Side chain swaps in a minibinder against HigA

An arginine with a glutamate and a leucine for neighbours is the most distinctive residue of this site on the killer suppression protein HigA. Its side chain offers a partner three things: a positive charge, hydrogen bond donors and a hydrocarbon stem to lean against. A nearby target helix adds three more arginines in a row. The binder is an 89-residue miniprotein. All structures and binding outcomes here come from a structure prediction model, and nothing has been measured in an assay.

Target sequence: MKILFGDGEVARICNDDDVRRSRYGPALASTIRRRLGEISAVTHLAELRRLPATRLRRHPDRGDGYLLISLGATADLLVRPRDDPAPALPDGRLDEHAVRALVVTAIVP

Starting binder: DKDFVKFMDNNDSTSDDVVAIFLPHFVLLTVDLSELVDTKKISKKDKKKYKKLLKKAAKSFDTDLSNKDPLKKGKKIYKKLVKVKDKIQ

A model of the two together, with the target as the first chain:
């Protein structure tokens, strides 16, 4: 699945192992690298949901299709579908099979 | 993939480059097979067996595959998944 970045700082963190390790320490940096690799490997969001460690879920407060992807006990990736409006099923729920690109907007505690 | 199994057998390095090539193939095979096990008509004993193997594969992603021993274990699980996919297709 395609990964885009909401800003330059997030892009640097996600694409530079030294920046990740300096900002978050080696353990969380390794988890960030691994999770981004898993997101990159899947074809669409429905496949990502089949990976239990991702704990893929809606953001409780943000709305507008924002999702959380676990980075372990201490952090999450805050993401949204690239498409705006996000693809929807007939009942209005997110069509996860049609989400083929994500925008990483932040790493949140 | 049988071609990727041959690649893994020829590249026994634990470098970050080999892990970076291996991880996408392993993840994709695991999620594809998970869907096939849910949708294909297979015995409930085999479905339970295959779901157990898929859980083992998914847990192996959460470990660092840069160590020699974890990569060897990951390759072994991958080969088992290829055999299962071939069997139920």
């Amino acid at each position: 699945m395609k990964i885009l970045f909401g800003d330059g700082e997030v892009a640097r963190i996600c694409n530079d192992d030294d920046v990740r390790r300096s900002r978050y320490g080696p353990a969380l940096a390794s988890t960030i690298r691994r999770r981004l690799g898993e997101i990159s490997a899947v074809t669409h969001l429905a496949e990502l949901r089949r990976l239990p460690a991702t704990r893929l879920r809606r953001h409780p407060d943000r709305g507008d299709g924002y999702l959380l992807i676990s980075l372990g006990a201490t952090a999450d990736l805050l993401v949204r579908p690239r498409d705006d409006p996000a693809p929807a099923l007939p009942d209005g729920r997110l069509d996860e099979h049609a989400v083929r690109a994500l925008v990483v907007t932040a790493i949140v505690p | 993939d049988k071609d990727f199994v041959k690649f893994m057998d020829n590249n026994d390095s634990t470098s970050d480059d080999v892990v970076a090539i291996f991880l996408p193939h392993f993840v994709l095979l695991t999620v594809d097979l998970s869907e096939l096990v849910d949708t294909k008509k297979i015995s409930k004993k085999d479905k339970k067996k295959y779901k157990k193997l898929l859980k083992k594969a998914a847990k192996s992603f959460d470990t660092d595959l840069s160590n020699k021993d974890p990569l060897k274990k990951g390759k072994k699980i991958y080969k088992k998944l290829v055999k299962v996919k071939d069997k139920i297709q």

At the start, the binder's second helix lays Val27 against target Ala41 and Val31 against target Glu47 and Leu51, while its Ser34, Glu35 and Asp38 gather around that distinctive arginine, Arg50. From the third helix, Phe61 rests on target Glu38 and Leu51, and Asp62 reaches target Arg34 and Arg35. Each mutant is made from the running best, initially this design, and compared with it.

V31F lowers predicted affinity. The binder's valine fits against target Glu47 and Leu51, and with phenylalanine there the model cannot place the binder with confidence. The ring is probably too big for the space, so the start remains the running best.

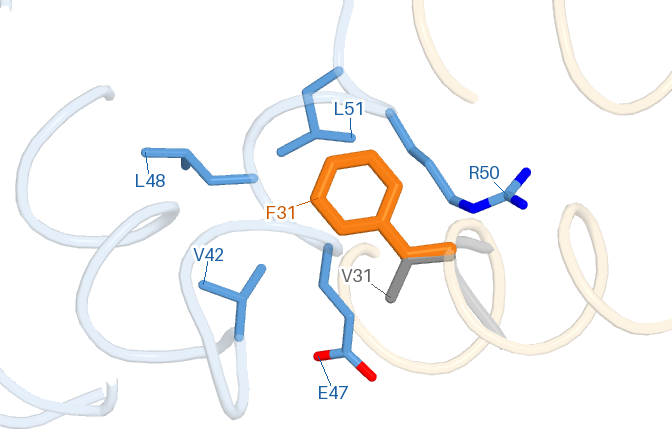
V31F near target Glu47, Arg50 and Leu51, with the old side chain in gray, the new one in orange and target residues in blue. These views use one predicted model apiece and draw its polar contacts as dashes; the text counts only contacts that most of the models share.

With L28E and V31T together, predicted affinity is lower. Binder Leu28 only grazes target Ala41, Thr43 and Glu47, and the mutant has no reliable bound arrangement. A glutamate could be repelled by Glu47, while threonine puts a hydroxyl into the nonpolar contact made by Val31. Either could be responsible, and neither is kept.

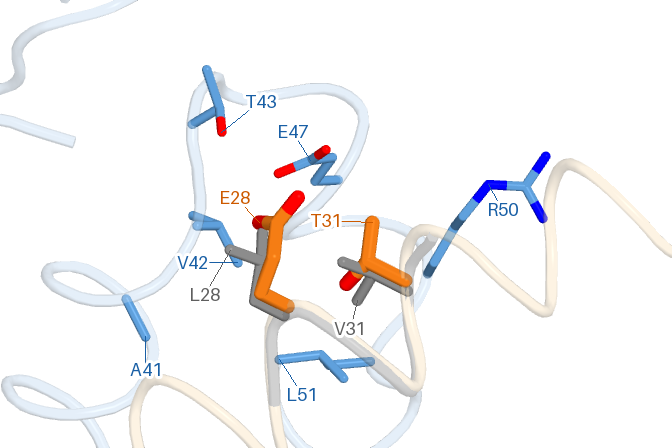
L28E and V31T with target Ala41, Thr43, Glu47 and Leu51.

D32E leaves predicted affinity about the same. Asp32, on the binder's second helix, sits near the like charge of target Glu47, whereas the longer glutamate makes no lasting contact. The repulsion seems to cost little, and Asp32 stays.

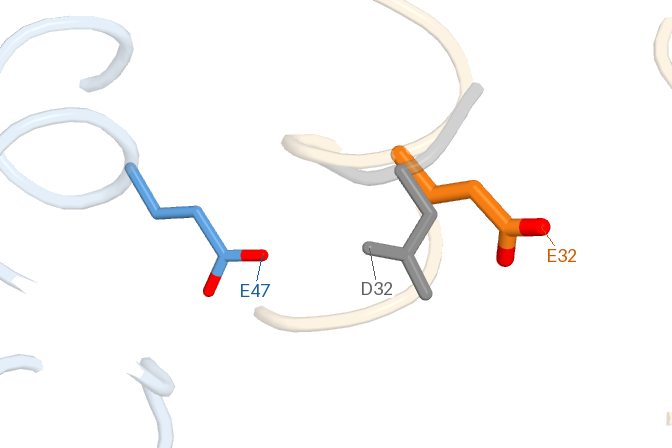
D32E beside target Glu47.

L28R increases predicted affinity greatly. Where leucine hardly reaches the target, arginine hydrogen bonds to Thr43 and the backbone of Ala41, and forms a salt bridge with Glu47. This patch offers oxygen atoms and a negative charge, which plausibly suit a long side chain tipped with positively charged donors. The mutant becomes the running best.

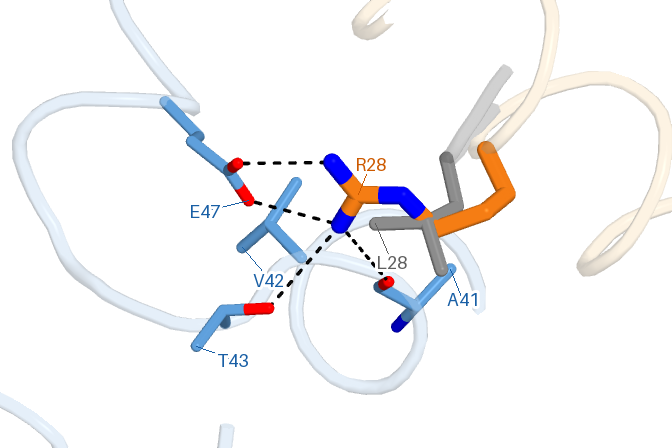
L28R with target Ala41, Val42, Thr43 and Glu47.

Predicted affinity decreases with D62T. The binder's aspartate makes a salt bridge with target Arg35 and a backbone hydrogen bond to Arg34, although it lies close to the negative Glu38. Threonine trades these for packing against target Ala53, and binder Leu65 settles against Arg34. The polar contacts appear to be worth more than the new packing, so Asp62 is retained.

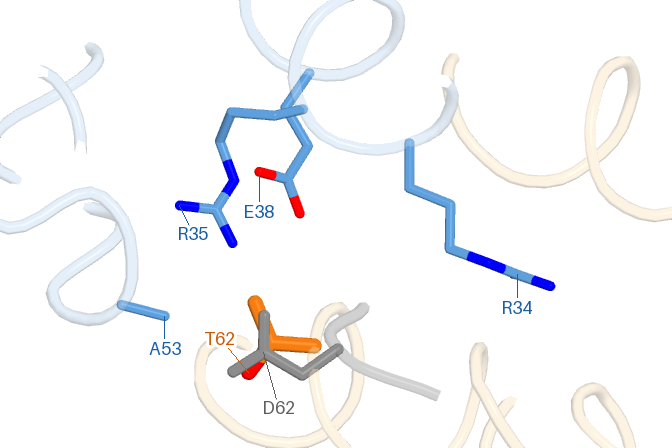
D62T among target Arg34, Arg35, Glu38 and Ala53.

For S34A, predicted affinity is lower. Binder Ser34 lies against target Arg50 and hydrogen bonds to it through both side chain and backbone. Alanine keeps the packing but neither bond, and binder Val31 shifts from target Leu51 toward Arg50. The small hydroxyl likely helps hold the arginine in position, and the serine stays.

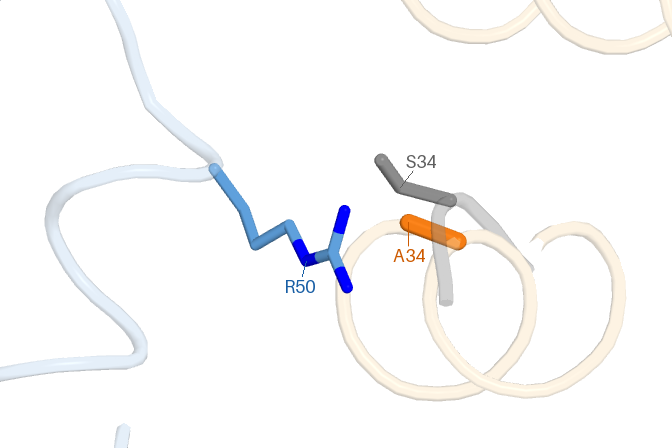
S34A next to target Arg50.

The double swap R28Y and D38W makes predicted affinity far lower. It removes two of the binder's salt bridges, from Arg28 to target Glu47 and from Asp38 to target Arg50, and no dependable complex emerges. Neutral aromatic rings cannot replace those charge pairs, though this mutant does not separate the two losses. Both swaps are dropped.

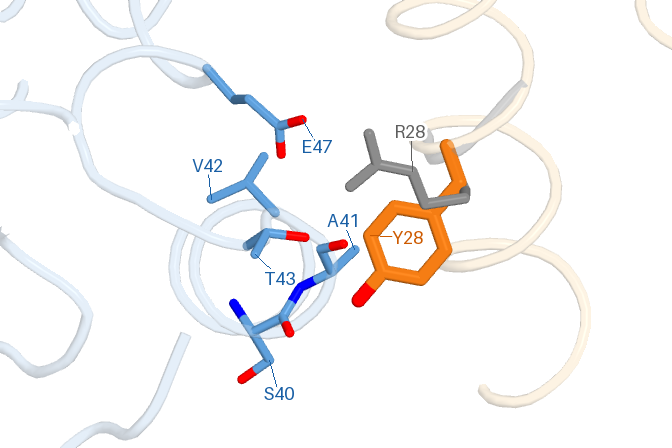
R28Y with target Ala41, Thr43 and Glu47.

After D16A, predicted affinity is essentially unchanged. Asp16, early in the binder's second helix, packs and forms a salt bridge with target Arg33, while alanine has no steady partner. A pair at the rim of an interface may gain little over interacting with water, which could explain why this one is dispensable. The running best keeps Asp16.

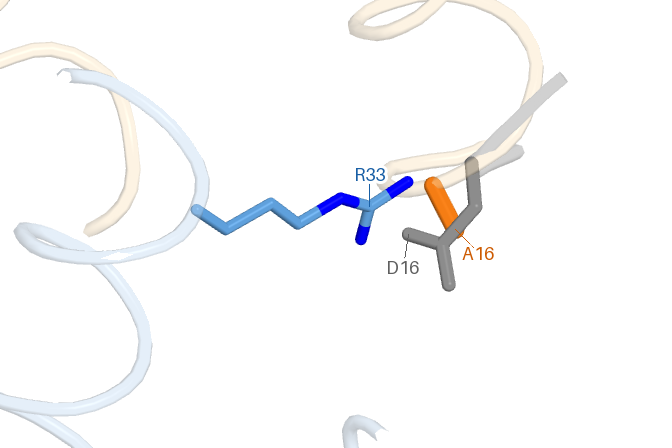
D16A beside target Arg33.

V31A brings a large decrease in predicted affinity. Alanine lacks the two methyl groups that the binder's valine presents to target Glu47 and Leu51, and the binder's placement becomes uncertain. Since phenylalanine also does worse, the position seems to need a nonpolar side chain of about valine's size. Val31 remains.

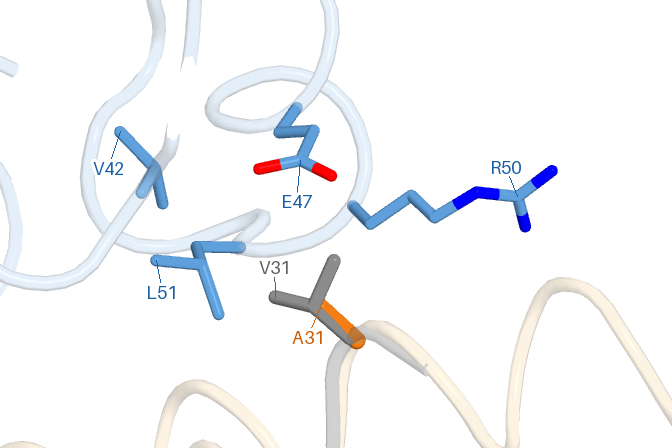
V31A with target Val42, Glu47, Arg50 and Leu51.

Predicted affinity is far lower with D38A. The swap deletes the binder carboxylate that pairs with target Arg50, and the model no longer settles on a bound position. As a single change, it suggests that this salt bridge is central, and Asp38 is kept. Compare D16A: the same swap, also removing a bridge to an arginine, costs almost nothing there.

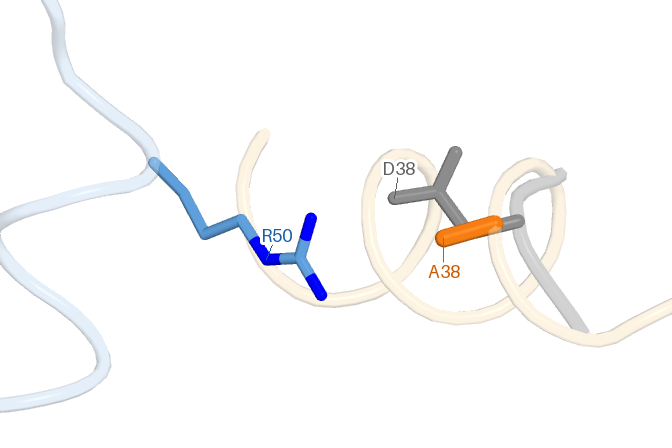
D38A next to target Arg50.

Combining V27K with T63Q decreases predicted affinity sharply. Binder Val27 nestles against target Glu38 and Ala41, while Thr63, in a binder loop, just brushes target Arg34. The mutant gives no trustworthy contacts to inspect. Crowding a long, charged lysine into the valine's space is a plausible cause, but glutamine may contribute, and neither is carried forward.

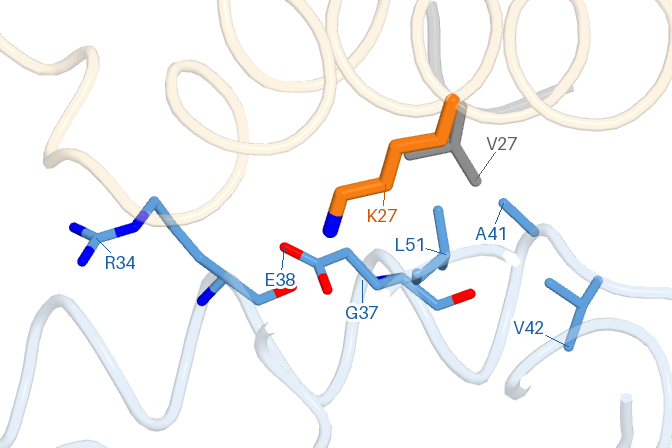
V27K with target Gly37, Glu38, Ala41 and Leu51.

When E35Y and D38K are made together, predicted affinity is much lower. Binder Glu35 has only a glancing contact with target Arg50 in the running best, whereas Asp38 forms the salt bridge. Lysine would face that arginine with a like charge. The mutant's docking is uncertain and the tyrosine's share is unknown, but D38A suggests that losing the aspartate is enough. The pair is discarded.

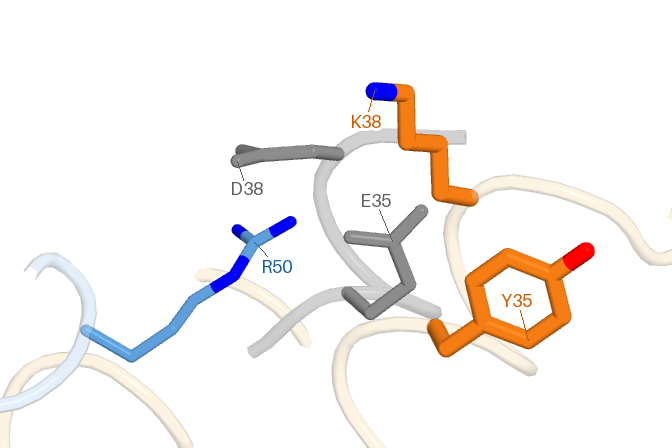
E35Y and D38K around target Arg50.

S34E plus T63Y gives a steep decrease in predicted affinity. The binder loses the serine that hydrogen bonds to target Arg50 and gains a bulky ring in the loop near target Arg34. Glutamate might look like a good partner for arginine, but it may be too long for a spot that serine already spans. With two swaps and no credible complex, that remains a guess, and the running best stands.

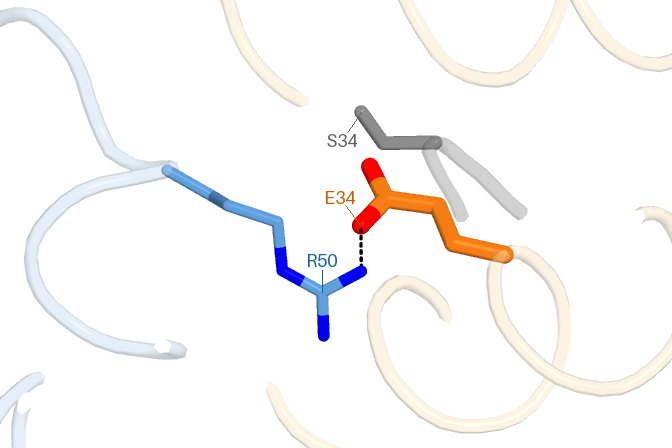
S34E beside target Arg50.

With A20D and E35I, predicted affinity is higher. On the binder's second helix, Asp20 turns a faint contact with target Arg33 into a salt bridge, and Ile35 lies against target Glu47 and Arg50. Binder Val27 also picks up target Leu51, binder Asp62 picks up target Ala53, and binder Asp32 is no longer close to Glu47. The charge pair, the added packing or both could explain the gain. The two swaps join Arg28 in the new running best.

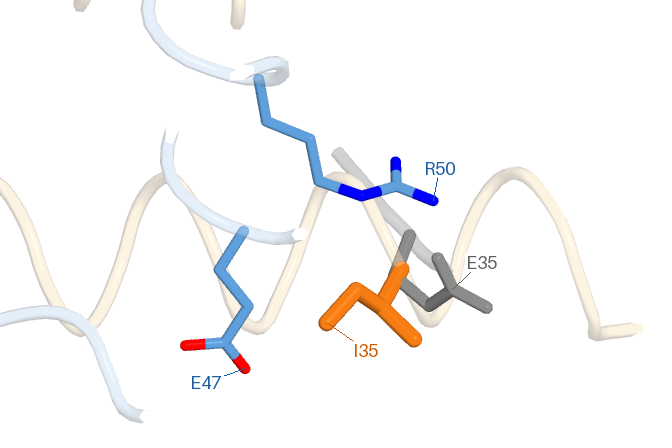
E35I with target Glu47 and Arg50.

F61W has no clear effect on predicted affinity. Tryptophan covers target Glu38 and Leu51 as the binder's phenylalanine does, and adds a hydrogen bond to Glu38 and a backbone hydrogen bond to target Arg34. However, binder Val27 loses touch with Leu51, so gains and losses may cancel. The swap is not adopted.

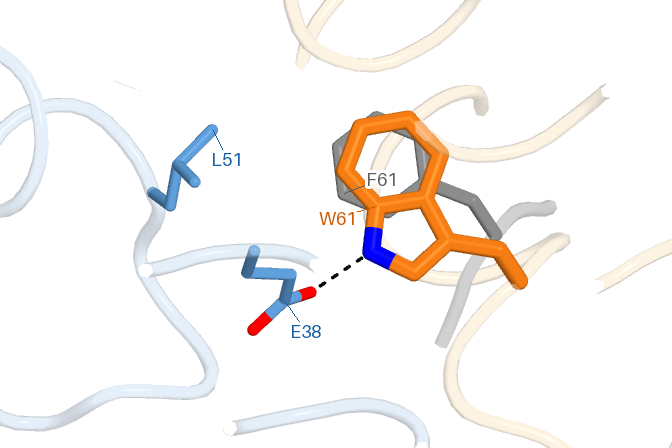
F61W against target Glu38 and Leu51.

Predicted affinity decreases in the L23N mutant. Leu23, on the binder's second helix, leans on target Arg34, which asparagine scarcely reaches. Elsewhere, binder Ala58 gains a contact with target Pro52 and binder Asp62 loses one with target Ala53. Leucine is probably the better match for the arginine's hydrocarbon stem, and it stays.

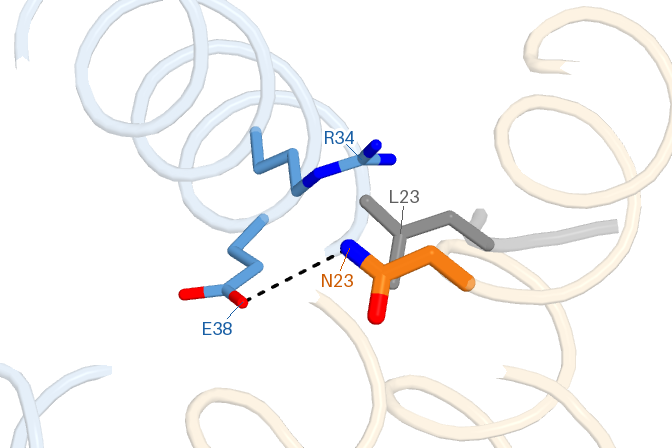
L23N near target Arg34 and Glu38.

F61I makes predicted affinity far higher. Isoleucine keeps the packing against target Glu38, gives up Leu51 and gains a backbone hydrogen bond to Arg34. Binder Val31 moves from target Leu51 to Arg50, binder Ile35 leaves Arg50, and binder Asp32 is again near target Glu47. These contacts do not explain so large a gain, since tryptophan makes the same backbone bond without benefit. Perhaps a smaller side chain lets the third helix seat better. This mutant is now the running best.

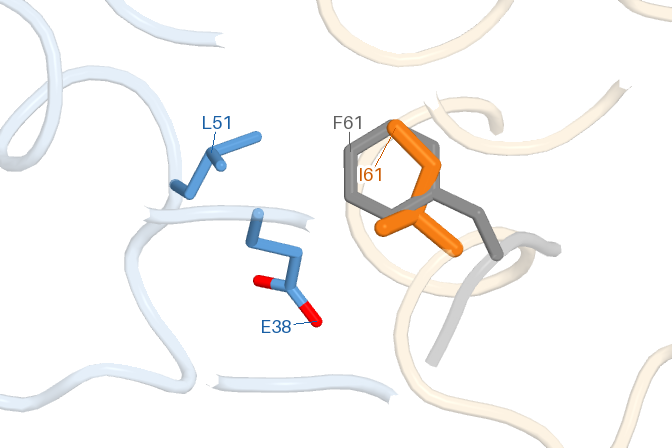
F61I against target Glu38 and Leu51.

P24A lowers predicted affinity. Proline and alanine at this spot in the binder's second helix both merely skim target Ala41, so the effect looks indirect. Among other shifts, binder Val19 yields its packing against target Arg33 to binder Asp16, and binder Thr63 loses a backbone hydrogen bond to target Arg34. Proline may shape the helix in a way that lines up these distant contacts, and it is retained.

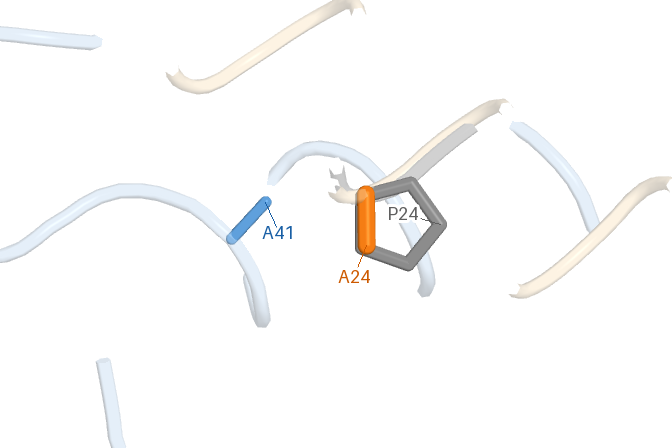
P24A beside target Ala41.

Pairing P24A with S66T leaves predicted affinity far lower than in the running best. Ser66, in a binder loop, has no steady target contact, and threonine only grazes target Ser30 and Arg34. The binder's Val19 and Thr63 contacts disappear again, and its Asp62 also loses a salt bridge with Arg34. Because P24A alone costs less, the threonine seems to add harm in this setting, possibly by disturbing the loop. Neither swap is kept.

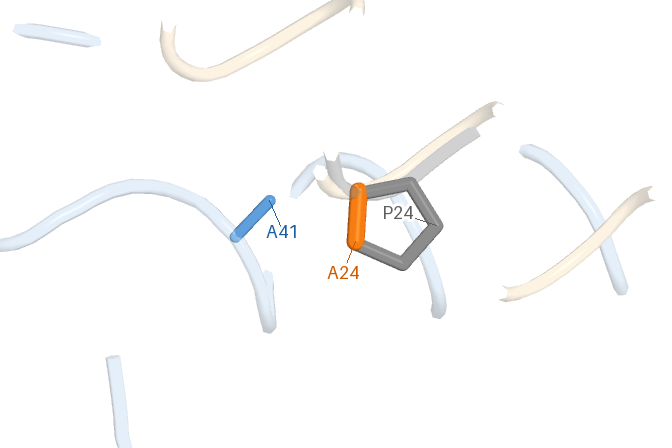
P24A in the double mutant, with target Ala41.

The best design overall is the F61I mutant, which also carries A20D, L28R and E35I. Its predicted affinity is far higher than that of the start, and its interface is modelled with confidence.

Final binder: DKDFVKFMDNNDSTSDDVVDIFLPHFVRLTVDLSILVDTKKISKKDKKKYKKLLKKAAKSIDTDLSNKDPLKKGKKIYKKLVKVKDKIQ

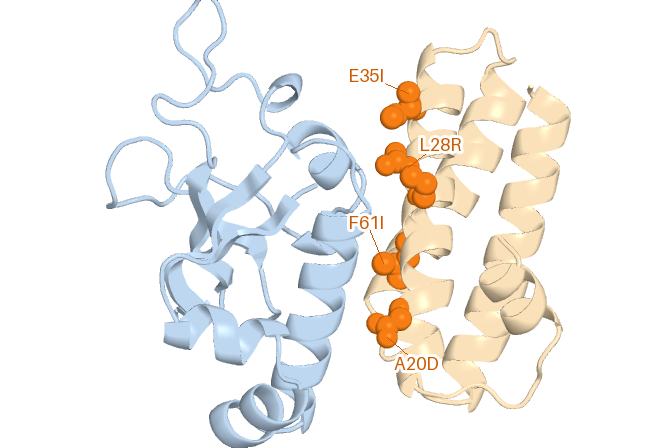
The whole final complex, with the target in pale blue, the binder in pale orange and side chains that differ from the start as orange spheres.

Against this target, the predictions favor a binder that answers both charges of the Glu47 and Arg50 patch. Binder position 28 wants an arginine that can reach target Ala41, Thr43 and Glu47 at once, while target Arg50 is best met by an aspartate at binder position 38 and a serine at 34. An aspartate at 62 suits target Arg34 and Arg35. Binder Asp20 and Ile35 help as a pair, though only Asp20 keeps a clear contact in the final model, and the swaps tried at 16 and 32 make little difference.

Between the charged contacts, the predictions favor medium-sized aliphatic side chains on the binder: valine at 31, isoleucine at 61, leucine at 23 and, on weaker evidence, valine at 27. They also favor keeping Pro24 and probably Ser66, however little these touch the target. The changes to avoid, as modelled, are making position 31 much larger or smaller, removing or reversing the charge at 38, dropping the hydroxyl at 34 or the carboxylate at 62, and putting polar side chains where the second helix relies on nonpolar packing.